Tuning a nanobody against a DUF2513 domain

The starting design is a 116-residue nanobody modelled against a DUF2513 domain-containing protein from an unclassified Mesorhizobium. It sits across the target's strands and a nearby loop, using all three of its CDR loops and a little of its framework. Every structure and outcome described here is a computed prediction, and none has been measured.

Target sequence: MFAICASNSLCSLCQLCRLQRVFRIRRLRWLRHIQMKRDPDLIRKLLLRFEKTEEIRLSRPDLATDGYSEEQVRLHLDLLEEKGWLDHHIVQMGMTRFDTGYRPTHDGYDFLDSVRDPQIWEKTKQGARKVGALSLDVLSDIAKGIIKKRIADLSGVEVEF

Starting nanobody: QVQLQESGGGLVQAGGSLRLSCAASGNIIKNYVVGWYRQAPGKEREFVAGIFRSRTNYADSVKGRFTISRDNAKNTVYLQMNSLKPEDTAVYYCAAYDLRTYKRYWGQGTQVTVSS

Folding the sequences together gives this model.
Amino acid sequence: MFAICASNSLCSLCQLCRLQRVFRIRRLRWLRHIQMKRDPDLIRKLLLRFEKTEEIRLSRPDLATDGYSEEQVRLHLDLLEEKGWLDHHIVQMGMTRFDTGYRPTHDGYDFLDSVRDPQIWEKTKQGARKVGALSLDVLSDIAKGIIKKRIADLSGVEVEF
Amino acid sequence: QVQLQESGGGLVQAGGSLRLSCAASGNIIKNYVVGWYRQAPGKEREFVAGIFRSRTNYADSVKGRFTISRDNAKNTVYLQMNSLKPEDTAVYYCAAYDLRTYKRYWGQGTQVTVSS
């Protein structure tokens, strides 16, 4: 779709075509920026996939998620790996590397445990939107805070995480 | 922890075939990266073939002649060896790499001898 204007070069040297080209480039960057934004629901959905399988590792194709592009999923897997919530392991055998896929780390499971409950998850997202930050650290801190408050409300005992 | 037992070795004439088996116990083999290695007298152990899920890899010296496969129901990995040559003579070892602990487990080996 987007390659038509670039490959066909129908927009030659007229001033109106230049303005339309600039406008289209800005629109395309806006769309790519939206697609590349962190999506907290995708982060949670990816981690939940490991609880729905008998496999101890899932490959990138196994982690395809309805409503998200392959590029969105790849970006979020990279973010989860960089954070240390997913482990991506490759085994060398002879001259070939076996990509064994992804597995949640201890920290990844701890986050998932915090947000598995949909009510906690919705409150976590609301808190993240109020502070205007969607980083994994912010999501984790908010979820932990919600759990601490719930424990205190139910038992009267303050819990440190 | 997995325990591996190789079988199926023996004496065979050049051009013949053998099928080696690597039976696993103590854990489910589908959760491992499994490989076959071989060691000829006076030489270092060398990689032969590996399998993980549906993906396979072979040493150049055996490509087209050897096939690795897995039967999850029998918890067993196979090495089908066709068009055998005297230089294939070695002790063949099965190895399993645990994807949870990153430990490697070895079988005791099975002798394959290919006569001229």

Residues are numbered sequentially along each chain, not by an antibody scheme. On the target's strands, V91, M93 and F98 meet the binder's V33, while M93 and the adjoining G94 meet framework residue F47. The binder's F52, R55 and N57, all in CDR2, gather around target F98. From CDR3, Y97 and Y102 reach target H89, and L99 rests against target R57 and T100. Binder residues N31 and R100 lean on the target loop at I56, and the binder's K30 and R53 form salt bridges with target E54 and D62, respectively.

Each design below makes one mutation in the best binder so far, called the incumbent, and is compared with it.

1. Problem: G35P puts proline at the end of CDR1, where glycine only grazes target M93. Is the predicted effect on affinity positive, negative, or null? Solution: Negative, and the starting design stays. The mutant has no reliably modelled position on the target, so there are no new contacts to read. Proline restricts the backbone and removes an amide hydrogen, which may disturb the nanobody's own fold here.

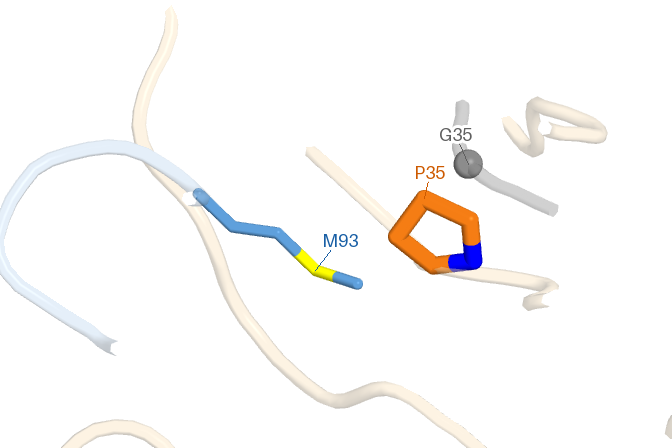
G35P beside target M93, with the old residue in gray, the new one in orange and the target in blue. Only one of the repeated predictions is pictured each time, with dashes for its possible hydrogen bonds; the text goes by what most predictions agree on, which may be fewer bonds.

2. Problem: R53E reverses the charge of a CDR2 residue that forms a salt bridge with target D62. What would you expect against the target? Solution: Expect roughly unchanged binding, so the incumbent stays. The glutamate lies near the similarly charged target E55. Binder K30 loses its salt bridge and binder N57 leaves target T96, while binder R104 gains a hydrogen bond to the backbone of target Q92. Either these changes offset each other or the salt bridges contribute little.

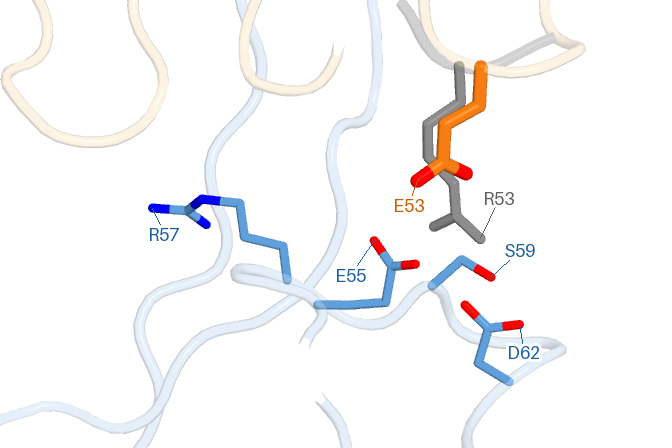
R53E with target E55, R57, S59 and D62.

3. Problem: R55F places an aromatic ring in CDR2, where arginine lies against target F98. Does it give better predicted affinity than the incumbent has? Solution: No, about equal, and it is not kept. The phenylalanine only brushes target F98. Neighbouring rings need the right geometry to stack, and this position apparently does not supply it.

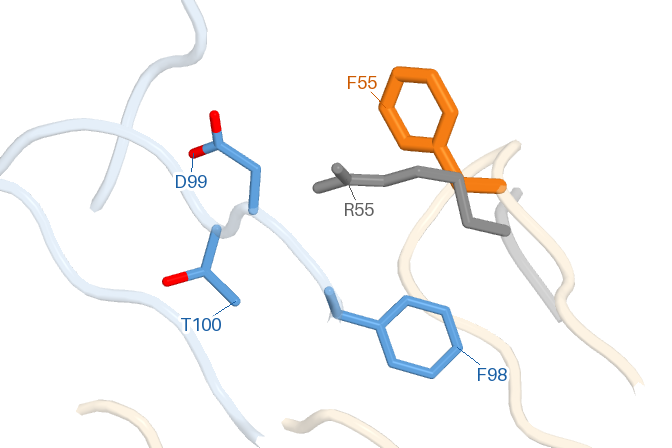
R55F with target F98, D99 and T100.

4. Problem: Y97D puts a short acid in place of a CDR3 tyrosine that hydrogen-bonds to target H89 and rests on target V91. Would this count as an affinity-maturing mutation? Solution: Yes, predicted affinity improves by a large margin, and this design becomes the incumbent. The aspartate still touches target V91 but gives up the hydrogen bond. Binder N31 slips away from target I56, and binder R104 gains a hydrogen bond to the backbone of target Q92. That bond also appeared with R53E, to no net benefit, so the contacts alone do not explain the gain. Perhaps removing a bulky ring lets CDR3 settle more comfortably against the strand.

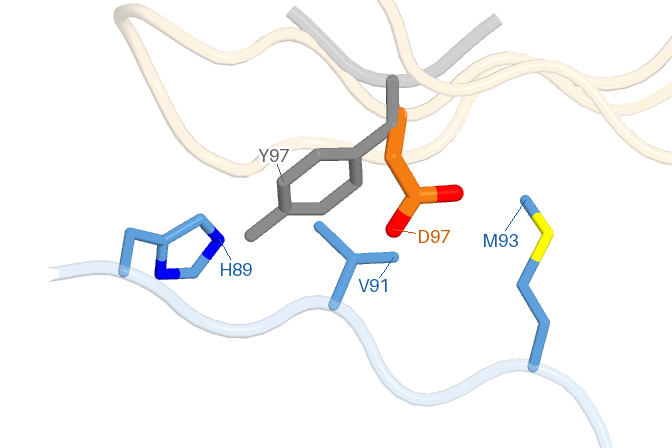
Y97D with target H89, V91 and M93.

5. Problem: N31D turns an amide into an acid in CDR1, at a position now only skimming target I56. Is the computed effect on affinity positive, negative, or null? Solution: Null, so the asparagine stays. The aspartate makes fuller contact with target I56 but brings negative charge close to target E55. A little extra packing and a little repulsion may cancel.

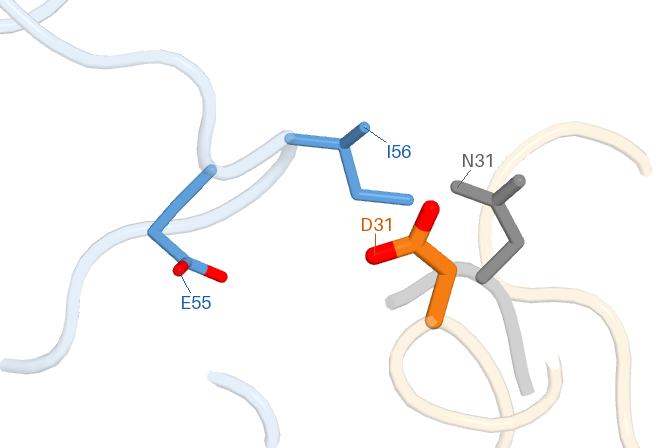
N31D with target E55 and I56.

6. Problem: F52H puts a smaller, more polar ring in CDR2, where phenylalanine presses against target F98 and T100. What would you expect of binding? Solution: Expect weaker binding, most likely, and the incumbent stands. Histidine touches the same target residues, and binder N31 regains target I56, so no lost contact accounts for the drop. In this version of the binder, the more hydrophobic phenyl ring plausibly covers the patch better.

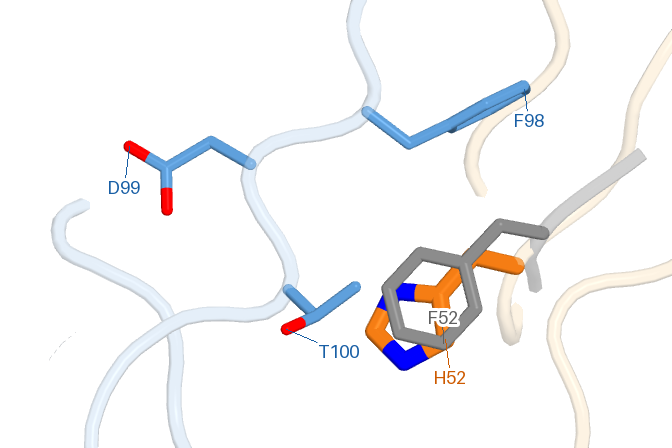
F52H with target F98, D99 and T100.

7. Problem: R100Y replaces a CDR3 arginine that leans on target I56. Does tyrosine give better modelled affinity than the incumbent has? Solution: No, about equal, and the arginine remains. The tyrosine lies against target R103 instead, and binder R53 picks up contact with target E55. This looks like an exchange of contacts of similar worth.

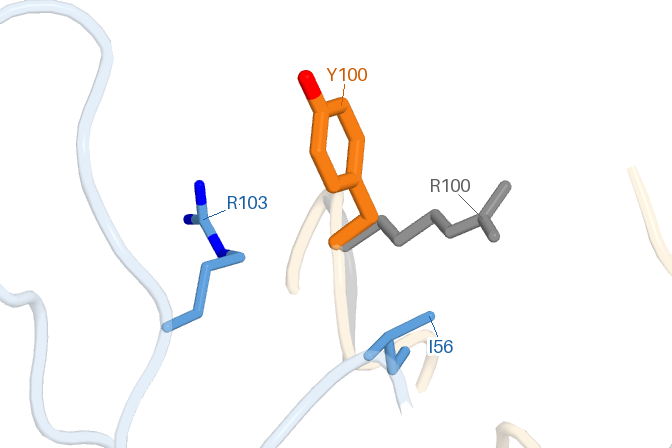
R100Y with target I56 and R103.

8. Problem: N57L swaps a polar CDR2 side chain, in contact with target T96 and F98, for a hydrophobic one of similar size. Would this mature affinity? Solution: No, it erodes predicted affinity and is dropped. Leucine keeps those neighbours and binder N31 regains target I56, but binder V33 loses target M93 and binder F47 loses target G94. The branched, nonpolar side chain may shift the nanobody enough to loosen that adjacent patch.

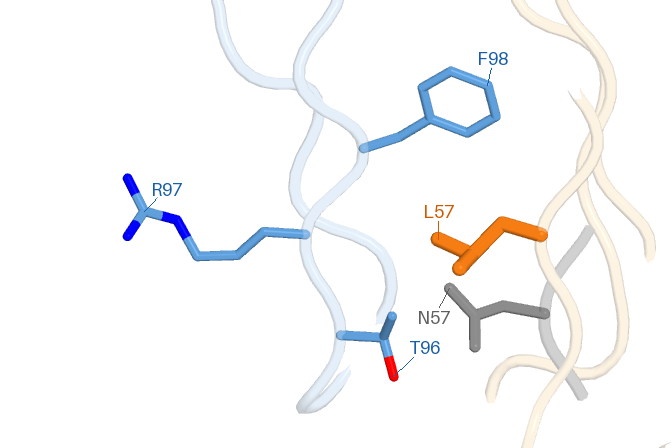
N57L with target T96, R97 and F98.

9. Problem: N57K replaces the same asparagine, beside target T96 and F98, with a long, positively charged side chain. Is the predicted effect positive, negative, or null? Solution: Positive, and N57K joins Y97D in the incumbent. Lysine preserves the packing and adds a hydrogen bond to the backbone of target R97. Binder N31 also returns to target I56, though it did so with leucine too. The likely advantage is that lysine offers both a flexible carbon chain to lie along the strand and a donor that reaches the backbone. Asparagine is shorter, and leucine's side chain has no donor.

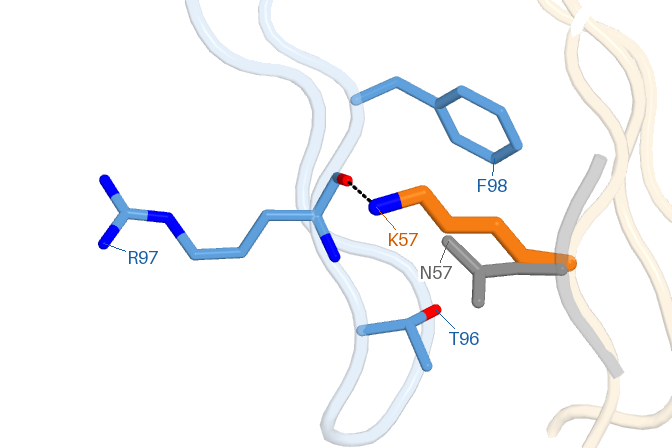
N57K with target T96, R97 and F98.

10. Problem: Y102K replaces a CDR3 tyrosine that hydrogen-bonds to target R57, D87 and R103 and sits against target D87 and H89. What would you expect from lysine here? Solution: Expect stronger binding, probably, and the mutation is carried forward. Lysine keeps the contact with target H89 and trades the hydrogen bonds for a salt bridge with target D87. Meanwhile, binder R100 loses a backbone hydrogen bond to target R103, and their positive charges come close. Pairing directly with the target's acid seems to outweigh those costs.

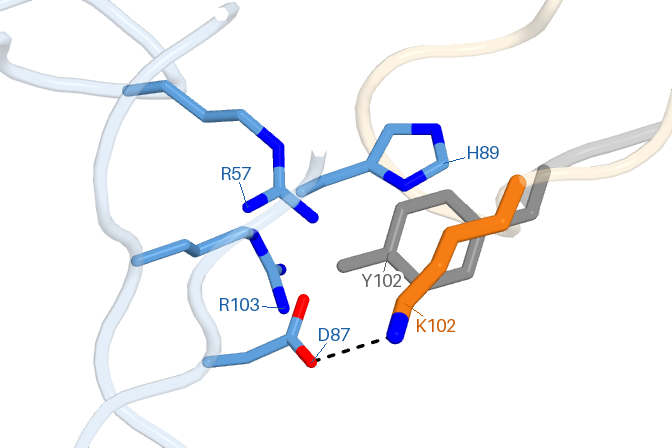
Y102K with target R57, D87, H89 and R103.

11. Problem: F52H is now made in a binder carrying both new lysines, with the phenylalanine still against target F98 and T100. Does it give better predicted affinity than the incumbent has? Solution: No, about equal, so phenylalanine stays. Histidine again keeps the same partners. Binder F47 gains contact with target T96, while binder R55 loses a hydrogen bond it has been making to the backbone of target D99. The earlier penalty is absent, which suggests that a mutation's cost depends on the rest of the interface.

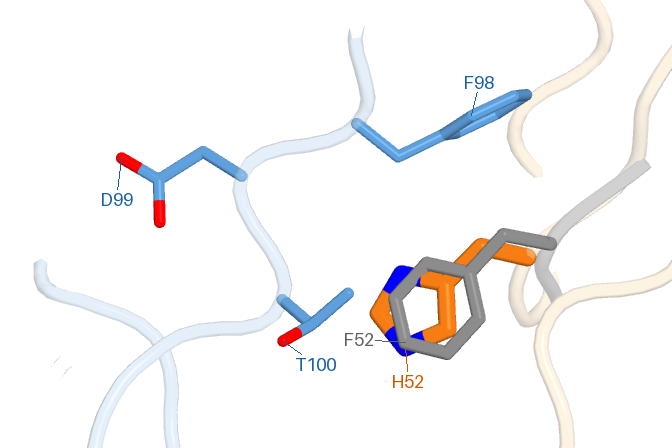
F52H in the binder carrying N57K and Y102K, with target F98, D99 and T100.

12. Problem: F52V exchanges that same ring, which spans target F98 and T100, for a small branched side chain. Would this be an affinity-maturing step? Solution: No, computed affinity falls, and the incumbent holds. Valine reaches target F98 but not T100. The binder's V33, F47 and R104 also lose their respective contacts with target M93, G94 and Q92. Since histidine preserves the local contacts and valine does not, the size and flat shape of a ring probably help to seat the wider interface.

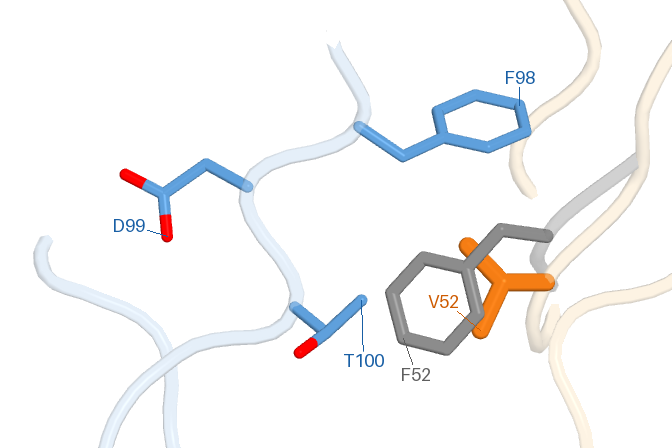
F52V with target F98, D99 and T100.

13. Problem: S54D adds a negative charge in CDR2, where serine has no lasting contact with the target. What would you expect? Solution: Expect binding to stay much the same, and the mutation is left behind. The aspartate finds no steady partner either, presumably because it is too far from the target to matter.

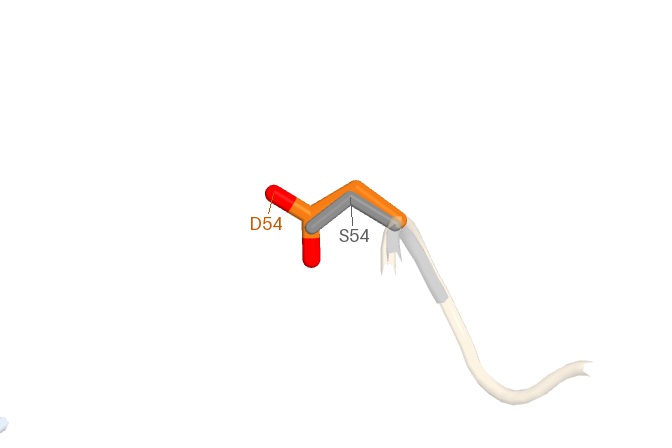
S54D, with no target residue close enough to be drawn.

14. Problem: R100L removes the charge from a CDR3 arginine that now lies against target R103, positive beside positive. Does leucine give better modelled affinity? Solution: No, about equal, and the incumbent is unchanged. Leucine touches target I56 and R103 without the charge conflict. With tyrosine and leucine each matching arginine, this side chain seems to have little say in the result.

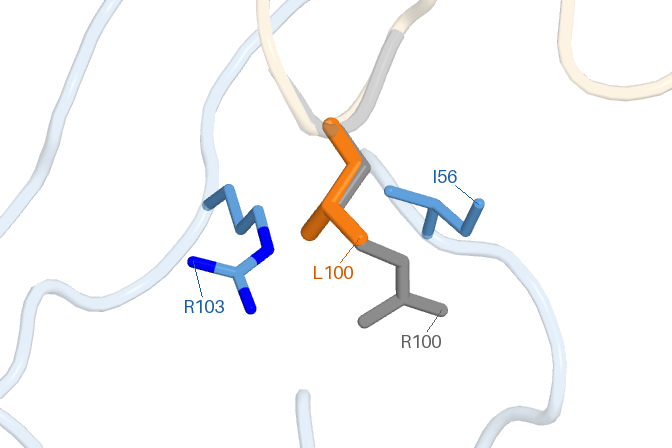
R100L with target I56 and R103.

15. Problem: R55K keeps the charge but shortens a CDR2 side chain that hydrogen-bonds to the backbone of target D99. Would it mature affinity? Solution: No, predicted affinity stays flat, and arginine is retained. Lysine loses that bond and makes only glancing contact with target F98, while the binder's Y37 and F47 gain contacts with target M93 and T96, respectively. The bond may be worth little, or the new packing may make up for it.

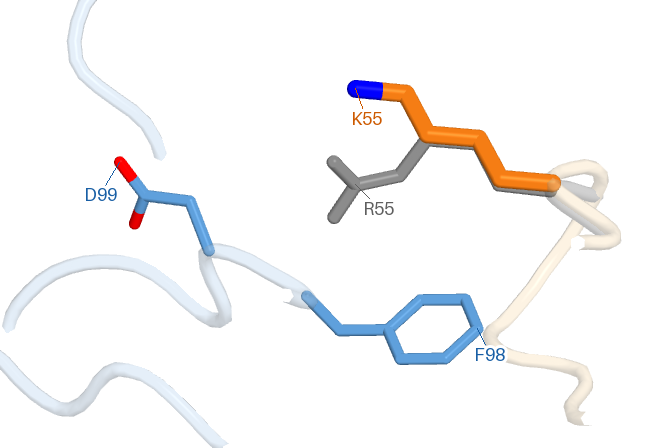
R55K with target F98 and D99.

The best design overall comes from design 10 and carries Y97D, N57K and Y102K. It is predicted to bind far better than the starting nanobody, and its interface is modelled with confidence.

Final nanobody: QVQLQESGGGLVQAGGSLRLSCAASGNIIKNYVVGWYRQAPGKEREFVAGIFRSRTKYADSVKGRFTISRDNAKNTVYLQMNSLKPEDTAVYYCAADDLRTKKRYWGQGTQVTVSS

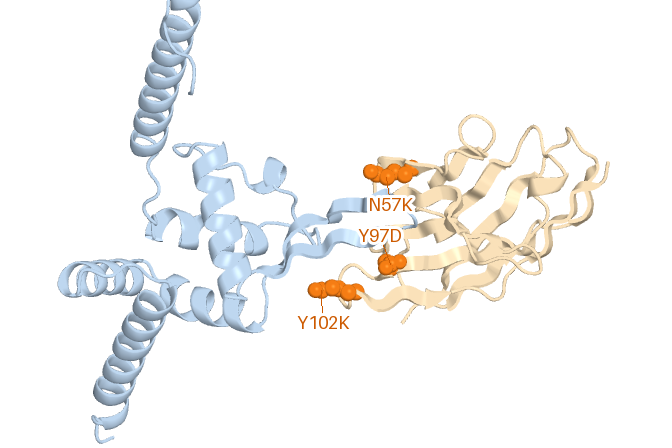
The whole final complex, with the target in pale blue, the binder in pale orange and the side chains from Y97D, N57K and Y102K as orange spheres.

So what does this target want from a binder? The predictions favor well-placed side chains along its strands. At binder position 97, beside target V91, a short aspartate does far better than tyrosine, though whether size or charge matters more is unresolved. Position 57 suits a long hydrogen-bond donor such as lysine, which can lie over target T96 and F98 and reach the backbone of target R97. Position 102 suits a lysine paired with target D87. Position 52 calls for a ring across target F98 and T100, with phenylalanine the dependable choice and histidine tolerated only in the later binder. The binder's V33, F47 and L99 supply further hydrophobic contact, but they are never mutated, so their importance is inferred from the structures alone.

The predictions argue against proline at binder position 35, valine at 52 and leucine at 57, and the latter two both loosen contact around target M93 and G94. The substitutions tried at binder positions 31, 53, 54, 55 and 100 make little difference, even when they create or remove a pairing of like charges, so these look like places with room to vary.